Redesigning a minibinder against a DUF3037 domain-containing protein

The target is a DUF3037 domain-containing protein from Bacteroidota.

Target sequence: MQEKNLYEYAIIRLLPNVEREEFLNVGLILFCKHKKFIKVAFEVDENRLKAFATIDVDFIKRNLLAFQQIANADKDAGLVATFDLPSRFRWLTAMRSSMIQTSRPHPGMCADLEKTFDRIYAQLVSQMEE

Starting binder sequence: MSSSSSSRRRKYKVLEWKGLVYVFPPDSDMVYVYQKDKGRLTLESKPKKDVKGLPDDTKEYTWDEIIELLAR

Predicted complex (target, then binder):
């Protein structure tokens, strides 16, 4: 009998300052309260970012690194990193910064959280079209 | 007990191995695994138990030093 886990995922997005009508999907956060599971992965391509606008790539990288620190309760990222796991996920998926936000959380059910993370990441973040 | 900035006091053990940068945060069950390739930076966080067979020649870095390492 296969155990099913209720999870929520959100896409991590960059919003370039120049236009605000476009965003890049750069990563994924996935959370399961019952299993005390949270995982973040991202991919930052400097050449792709430069094509949008004049962007401070180092500032973006610092903010994405802080995002993952908060998700993993790394205290160097500040007060929110000290919150409990559901609160960290809710904060990360509700926040609105000038450059980084997420999609709305999307619920699902799965037997294997790691495999589900990898599948969603490959499907929605690491698209290899064309 | 309050002394200097926590970010300046905390040291992470870091290992560069086979094109990856492993960052071990203090007091954590997780390891951050970074890959930098031709202007692309990727991250995955993994449980320490899933990362075995690494050399034990880590170096200690502050978070700011890790950011600089990943920026090169």
């Amino acid at each position: 009998m296969q155990e099913k886990n209720l999870y929520e995922y959100a896409i991590i997005r960059l919003l370039p300052n120049v236009e605000r009508e476009e965003f890049l999907n750069v990563g994924l956060i996935l959370f399961c309260k019952h299993k005390k599971f949270i995982k973040v992965a991202f991919e930052v391509d400097e050449n792709r970012l430069k094509a949008f606008a004049t962007i401070d790539v180092d500032f973006i990288k610092r903010n994405l690194l802080a995002f993952q620190q908060i998700a993993n309760a790394d205290k160097d990222a500040g007060l929110v990193a000290t919150f409990d796991l559901p609160s960290r996920f809710r904060w990360l998926t509700a926040m609105r910064s000038s450059m980084i936000q997420t999609s709305r959380p999307h619920p699902g059910m799965c037997a294997d959280l790691e495999k589900t993370f990898d599948r969603i990441y490959a499907q929605l973040v690491s698209q290899m079209e064309e | 007990m309050s002394s200097s900035s926590s970010s300046r006091r905390r040291k992470y053990k870091v290992l560069e191995w086979k094109g990856l940068v492993y960052v071990f945060p203090p007091d954590s069950d997780m390891v951050y695994v970074y890959q930098k390739d031709k202007g692309r930076l990727t991250l995955e966080s993994k449980p320490k138990k899933d990362v075995k067979g690494l050399p034990d020649d880590t170096k200690e870095y502050t978070w700011d030093e890790i950011i600089e390492l990943l920026a090169r």

All structures and binding outcomes here are computed predictions, not measurements.

The first candidate makes Y12N+W63Y in the starting binder, which serves as the template. Binder Tyr12 hydrogen-bonds to and rests against target Asp74 and Asp76, while binder Trp63 lies against target Leu65 and Gln69 and hydrogen-bonds to the latter. Predicted affinity decreases sharply, and no reliable bound structure emerges. The smaller side chains may fail to reach their partners, though neither mutation can be blamed alone.

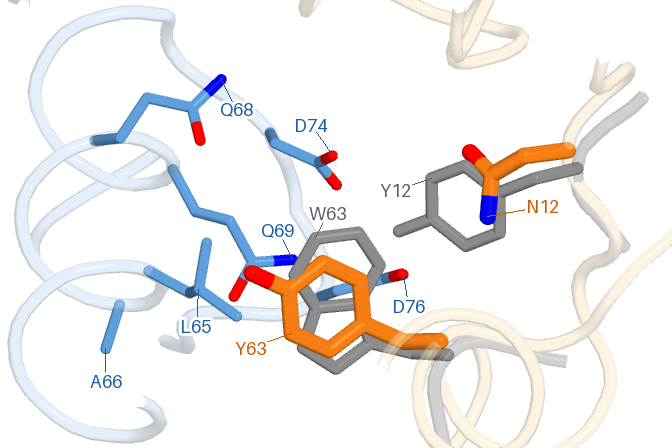
Y12N+W63Y near target Leu65, Gln69, Asp74 and Asp76, with old side chains in gray, new ones in orange and target residues in blue. In every panel, a dashed line is a polar contact in that particular model; some don't hold up in repeat predictions, and the text doesn't count them.

Next, E44T replaces a glutamate on the binder's fourth strand that forms a salt bridge with target Lys39 but also sits near the like charge of target Asp118. Predicted affinity is essentially unchanged, so the template stays. Thr44 makes a backbone hydrogen bond to target Gln68, and this gain, with relief from repulsion, may offset the lost salt bridge.

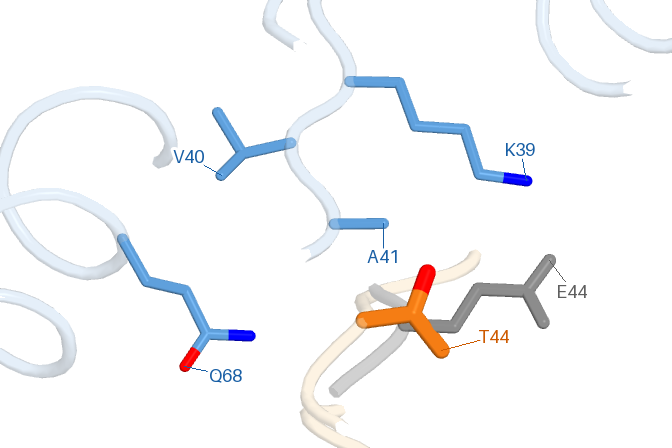
E44T beside target Lys39, Val40, Ala41 and Gln68.

Y32K+G39H alters a third-strand tyrosine that lies against target Gln68 and Asn72 and hydrogen-bonds to target Asp74, along with a loop glycine whose backbone pairs with that of target Glu46. The result is a large decrease in predicted affinity. The binder cannot be placed with confidence. Lysine lacks the flat ring, and histidine may resist a backbone shape open to glycine, so either could be responsible.

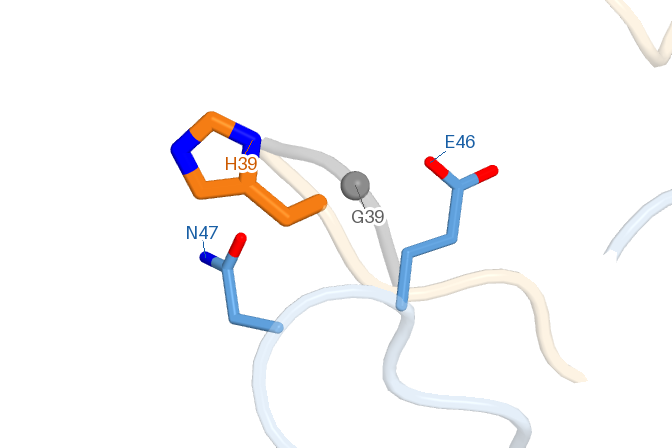
G39H near target Glu46 and Asn47, with the candidate laid onto the template's pose.

In R10E+I67V+E68M, the binder's loop residue Arg10 starts out salt-bridged to target Asp74 and Asp76. On the binder's helix, Ile67 touches target Arg62, and Glu68 has no lasting partner. Predicted affinity decreases. Glu10 only grazes target Asp76, while Val67 contacts target Arg62 and Leu65 and Met68 stays unengaged. The likeliest cost is putting a negative charge beside an acidic patch.

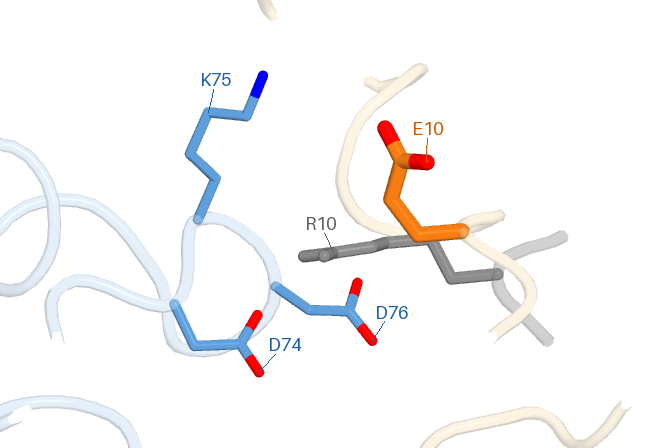
R10E beside target Asp74, Lys75 and Asp76.

Y32L changes only the binder tyrosine that spans target Gln68, Asn72 and Asp74. With this mutation, predicted affinity decreases. Leucine keeps the contact with Gln68 but loses both the packing against Asn72 and the hydrogen bond to Asp74. This polar surface appears to need the reach and hydroxyl of tyrosine more than plain hydrophobic bulk.

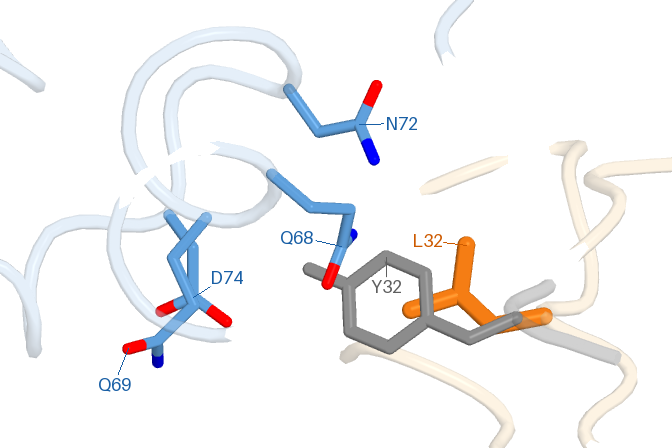
Y32L among target Gln68, Gln69, Asn72 and Asp74.

D37S+L43S pairs a mutation at binder Asp37, which has no stable target contact, with one on the fourth strand. There, Leu43 makes a backbone hydrogen bond with target Phe42 and leans on target Phe42 and Gln68. Predicted affinity increases, and this candidate becomes the template. Ser43 keeps both interactions with Phe42 and now hydrogen-bonds to Gln68, while binder Tyr12 gains a hydrogen bond to target Gln69. A small polar side chain plausibly suits the glutamine's amide, although Ser37, still without a partner, could help indirectly.

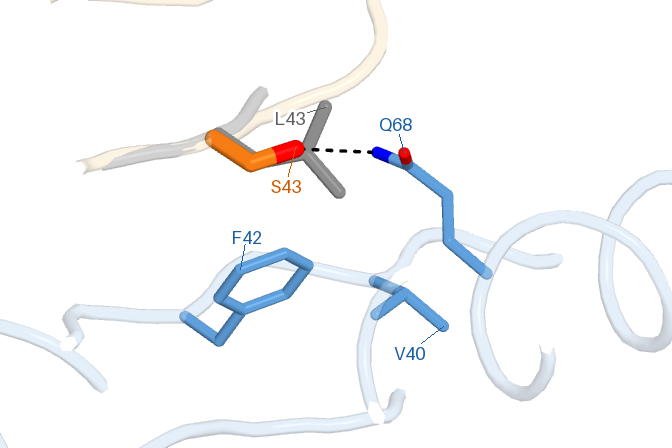
L43S next to target Val40, Phe42 and Gln68.

Y34E+R40N acts on the binder's third and fourth strands. Tyr34 covers target Leu65 and Gln68 and hydrogen-bonds to the latter, while Arg40 lies along target Glu43 and Asp45, forming a salt bridge with Glu43. Predicted affinity decreases steeply, leaving no trustworthy model of the complex. Losing an aromatic contact while making the binder more negative near acidic residues is a probable cause.

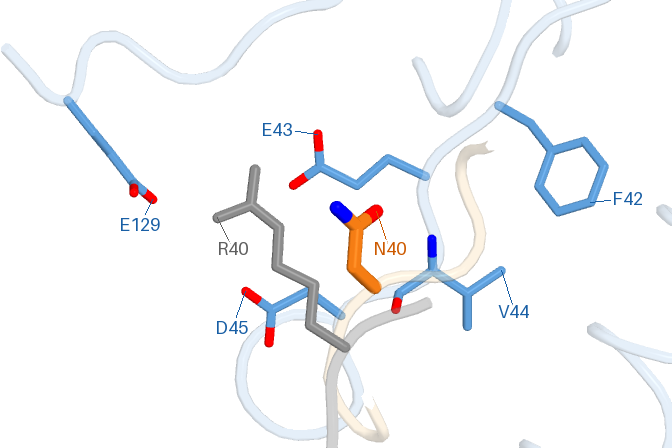
R40N near target Glu43 and Asp45, with the candidate laid onto the template's pose.

E44A+S45F changes neighbors on the fourth strand. Binder Glu44 pairs with target Lys39 and touches target Ala41, and binder Ser45 just brushes target Lys39, Val40, Gln68 and Asn72. A large decrease in predicted affinity follows, and the binding geometry is uncertain. Since removing the glutamate was tolerated earlier, crowding by phenylalanine is the stronger suspect.

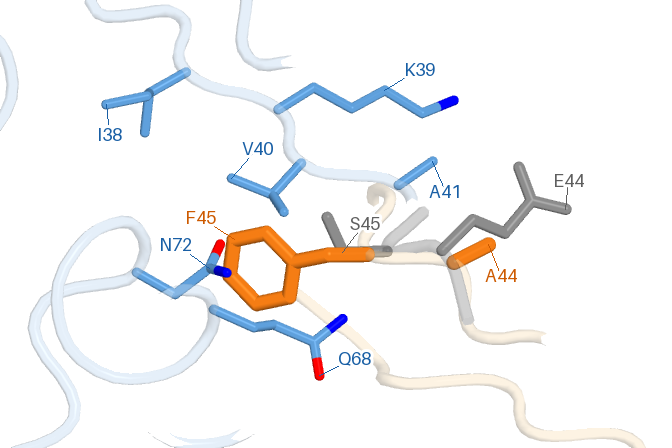
E44A+S45F near target Lys39, Ala41, Gln68 and Asn72, with the candidate laid onto the template's pose.

L41A+S43T+I67V involves binder Leu41, which pairs with the backbone of target Val44 and rests on target Lys61. It also changes the serine bonded to target Phe42 and Gln68 and the isoleucine against target Arg62. Predicted affinity decreases greatly. Thr43 and Val67 keep their partners, but Ala41 retains only its backbone bond, and binder Tyr34 loses its hydrogen bond to target Gln68. Binder Lys36 also comes near target Lys61, so lost packing and charge repulsion may both contribute.

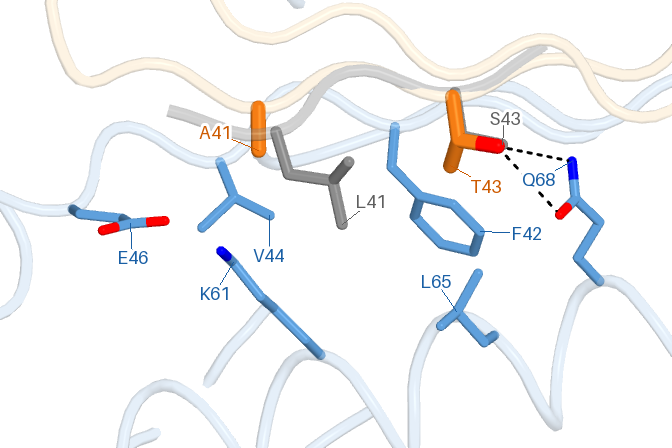
L41A+S43T with target Phe42, Val44, Lys61 and Gln68.

E44T now returns on the template carrying D37S+L43S, where binder Glu44 contacts target Lys39 and Ala41. Predicted affinity increases, and the mutation joins the template. Thr44 again makes a backbone hydrogen bond to target Gln68, while binder Tyr12 gives up its bond to target Gln69. These contacts do not explain why it helps only now, but a neutral mutation can evidently be worth retesting once its surroundings change.

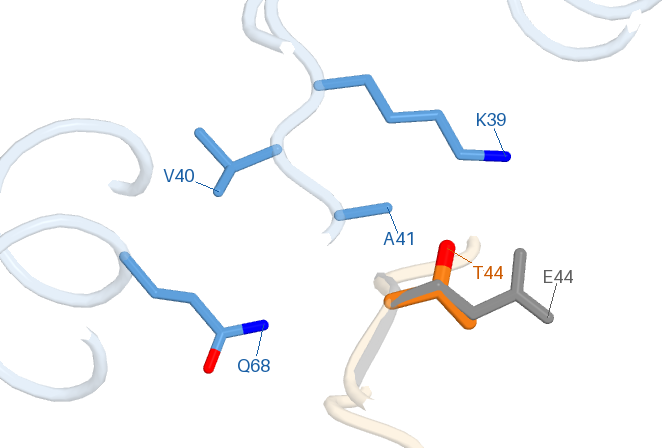
E44T with target Lys39, Val40, Ala41 and Gln68.

M30E+S43L replaces a third-strand methionine that skims target Asn72 and restores leucine where binder Ser43 bonds to target Phe42 and Gln68. Predicted affinity decreases sharply. Glu30 remains peripheral, and Leu43 keeps its hold on Phe42 but trades the Gln68 hydrogen bond for contact with target Leu65. This fits a preference for serine, although the added negative charge may also hurt.

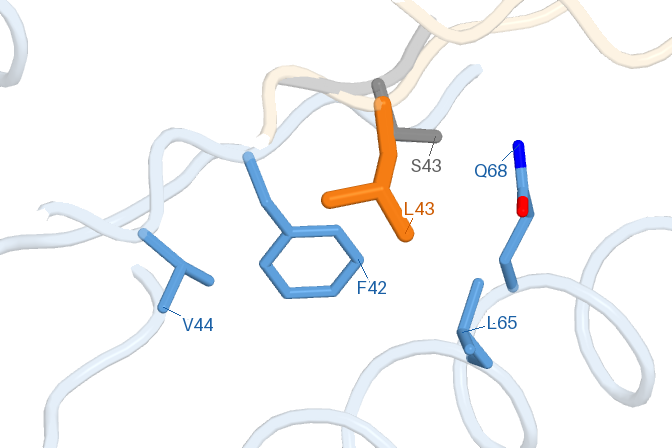
S43L among target Phe42, Val44, Leu65 and Gln68.

R10N+P25Y+I67G changes the arginine bridging target Asp74 and Asp76, a loop proline in faint contact with Asp74, and the helical isoleucine on target Arg62. The candidate shows a decrease in predicted affinity. Asn10 touches Asp76 without salt bridges, Tyr25 meets Asp74 with a hydrogen bond, and Gly67 hardly reaches Arg62. The tyrosine's gain seems too small to repay the lost charge pairing and packing, and glycine may also loosen the helix.

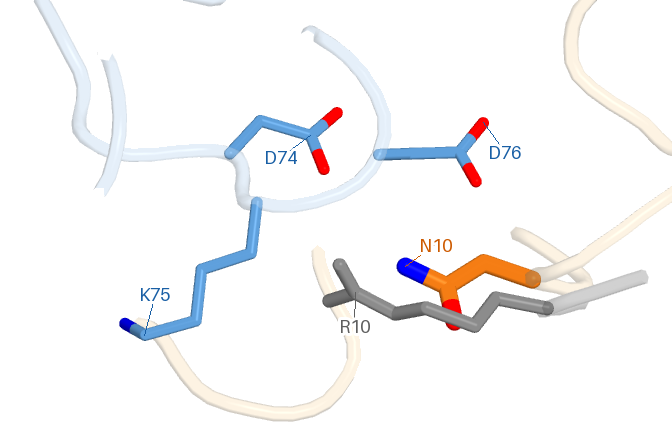
R10N beside target Asp74, Lys75 and Asp76.

Y32Q+R40Y exchanges the tyrosine facing target Gln68, Asn72 and Asp74 and the arginine paired with target Glu43. Predicted affinity decreases by a wide margin. The binder sits differently, with Gln32 bonded to the backbone of target Asn72 and Tyr40 against target Ala41 and Tyr121. The original residues probably help set its orientation, and the new contacts appear to be poor substitutes.

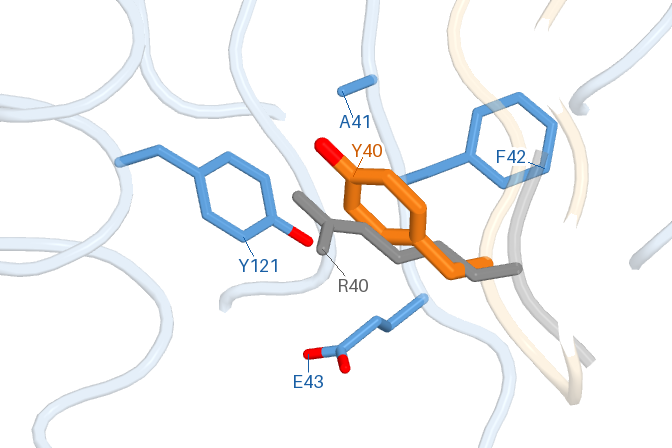
R40Y near target Ala41, Glu43 and Tyr121, with the template laid onto the candidate's pose.

L41F+S43G+P47A falls entirely on the binder's fourth strand, where Leu41 meets target Val44 and Lys61, Ser43 meets target Phe42 and Gln68, and Pro47 lightly touches target Glu114. Here predicted affinity decreases heavily, and no dependable complex is obtained. A bulkier ring and a flexible glycine could each disturb the pairing with the target's strand.

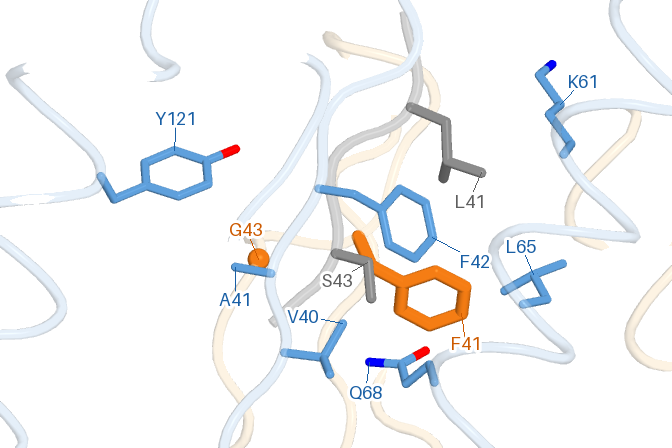
L41F+S43G near target Phe42, Lys61 and Gln68, with the candidate laid onto the template's pose.

L20I+V21I+A71L combines two second-strand positions that lack persistent target contacts with a helical alanine that scarcely reaches target Asp58 and Lys61. Predicted affinity increases, and all three mutations enter the template. Leu71 fits against target Asp58, Lys61 and Arg62, and binder Ile67 picks up target Leu65 as binder Trp63 lets it go. Charged side chains have carbon stems that leucine can cover, which likely explains the gain. Binder Ile20 and Ile21 remain off the interface but might contribute through the fold.

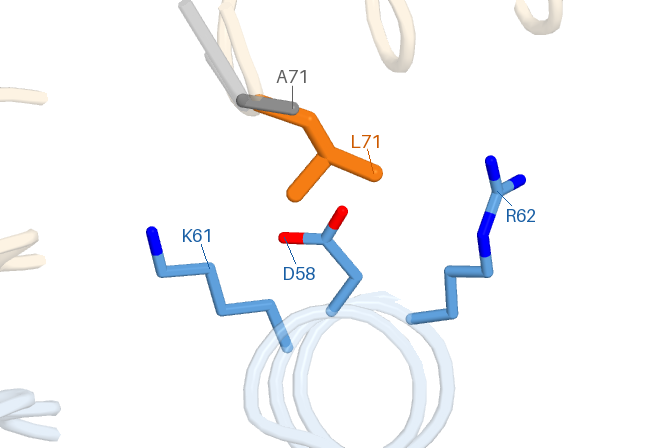
A71L with target Asp58, Lys61 and Arg62.

Y12F+S43R changes the tyrosine that hydrogen-bonds to target Asp74 and Asp76 and the serine bonded to target Phe42 and Gln68. Predicted affinity decreases strongly. The binder shifts: Phe12 only grazes Asp76, and Arg43 leaves Phe42 to form a salt bridge with Asp74, which binder Arg10 loses. The missing hydroxyl may weaken one anchor while the long arginine displaces another.

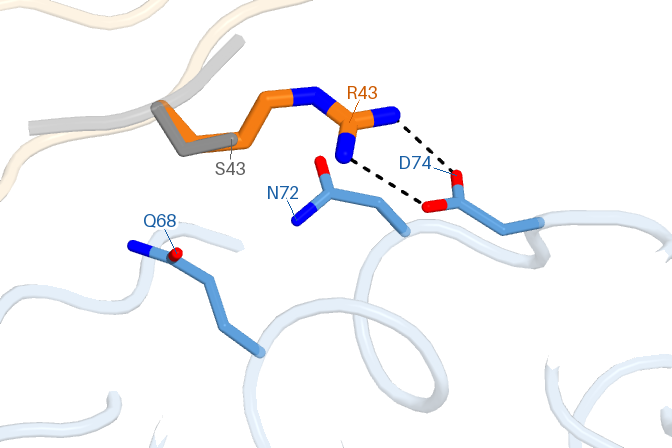
S43R near target Gln68, Asn72 and Asp74, with the template laid onto the candidate's pose.

M30H+R40Y+L41Y replaces the methionine near target Asn72, the arginine salt-bridged to target Glu43, and the leucine contacting target Val44 and Lys61. The outcome is a large decrease in predicted affinity. His30 finds no stable partner, and Tyr40 rests on target Asp45. Tyr41 keeps its backbone bond but lies against target Phe42 and Val44 instead of Lys61. Aromatic packing apparently does not make up for the salt bridge and the lysine contact.

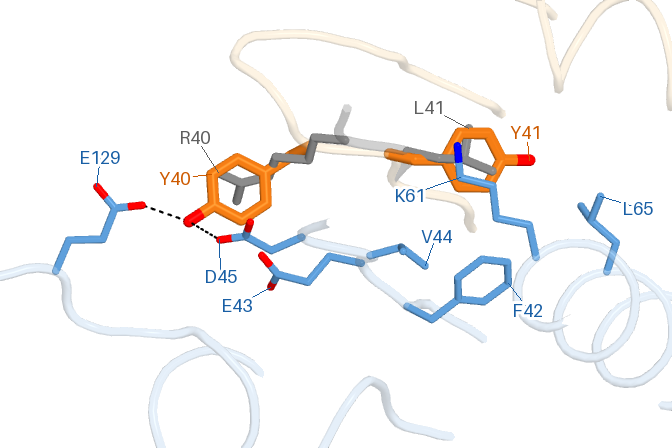
R40Y+L41Y with target Phe42, Glu43, Val44, Asp45 and Lys61.

The best design overall carries L20I+V21I+D37S+L43S+E44T+A71L. Its predicted affinity is far higher than that of the starting binder, and its interface is modeled with confidence.

Final binder sequence: MSSSSSSRRRKYKVLEWKGIIYVFPPDSDMVYVYQKSKGRLTSTSKPKKDVKGLPDDTKEYTWDEIIELLLR

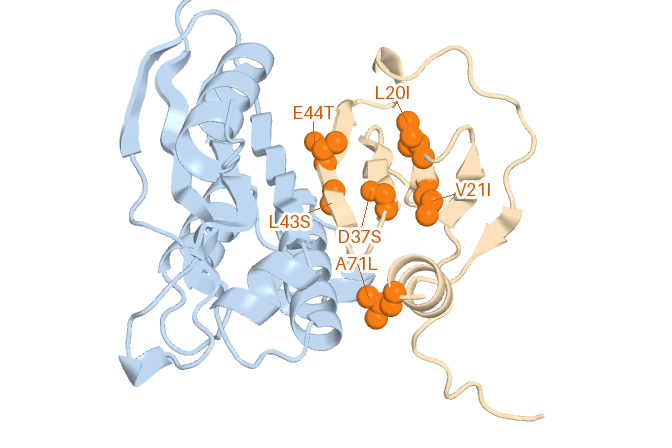
The whole final complex, with the target in pale blue, the binder in pale orange and side chains that differ from the start as orange spheres.

The predictions favor a binder whose Gly39, Leu41 and Ser43 pair backbone to backbone with target Glu46, Val44 and Phe42. Along this stretch of the binder, they prefer arginine at 40 for target Glu43, leucine at 41 for target Lys61, and serine at 43 with threonine at 44 for target Gln68. The target's acidic Asp74 and Asp76 are best met by binder Arg10 and Tyr12. Its helical surface from Asp58 to Asn72 suits the hydrogen-bonding aromatics Tyr32, Tyr34 and Trp63 of the binder, together with the aliphatic Ile67, Leu70 and Leu71.

The predictions disfavor negative charge facing the target's acidic residues, loss of the interface tyrosines, bulky side chains at binder positions 43 and 45, and alanine or aromatics at 41. Most of these preferences are inferred from combined mutations; only those at binder positions 32 and 44 have the support of a mutation made alone.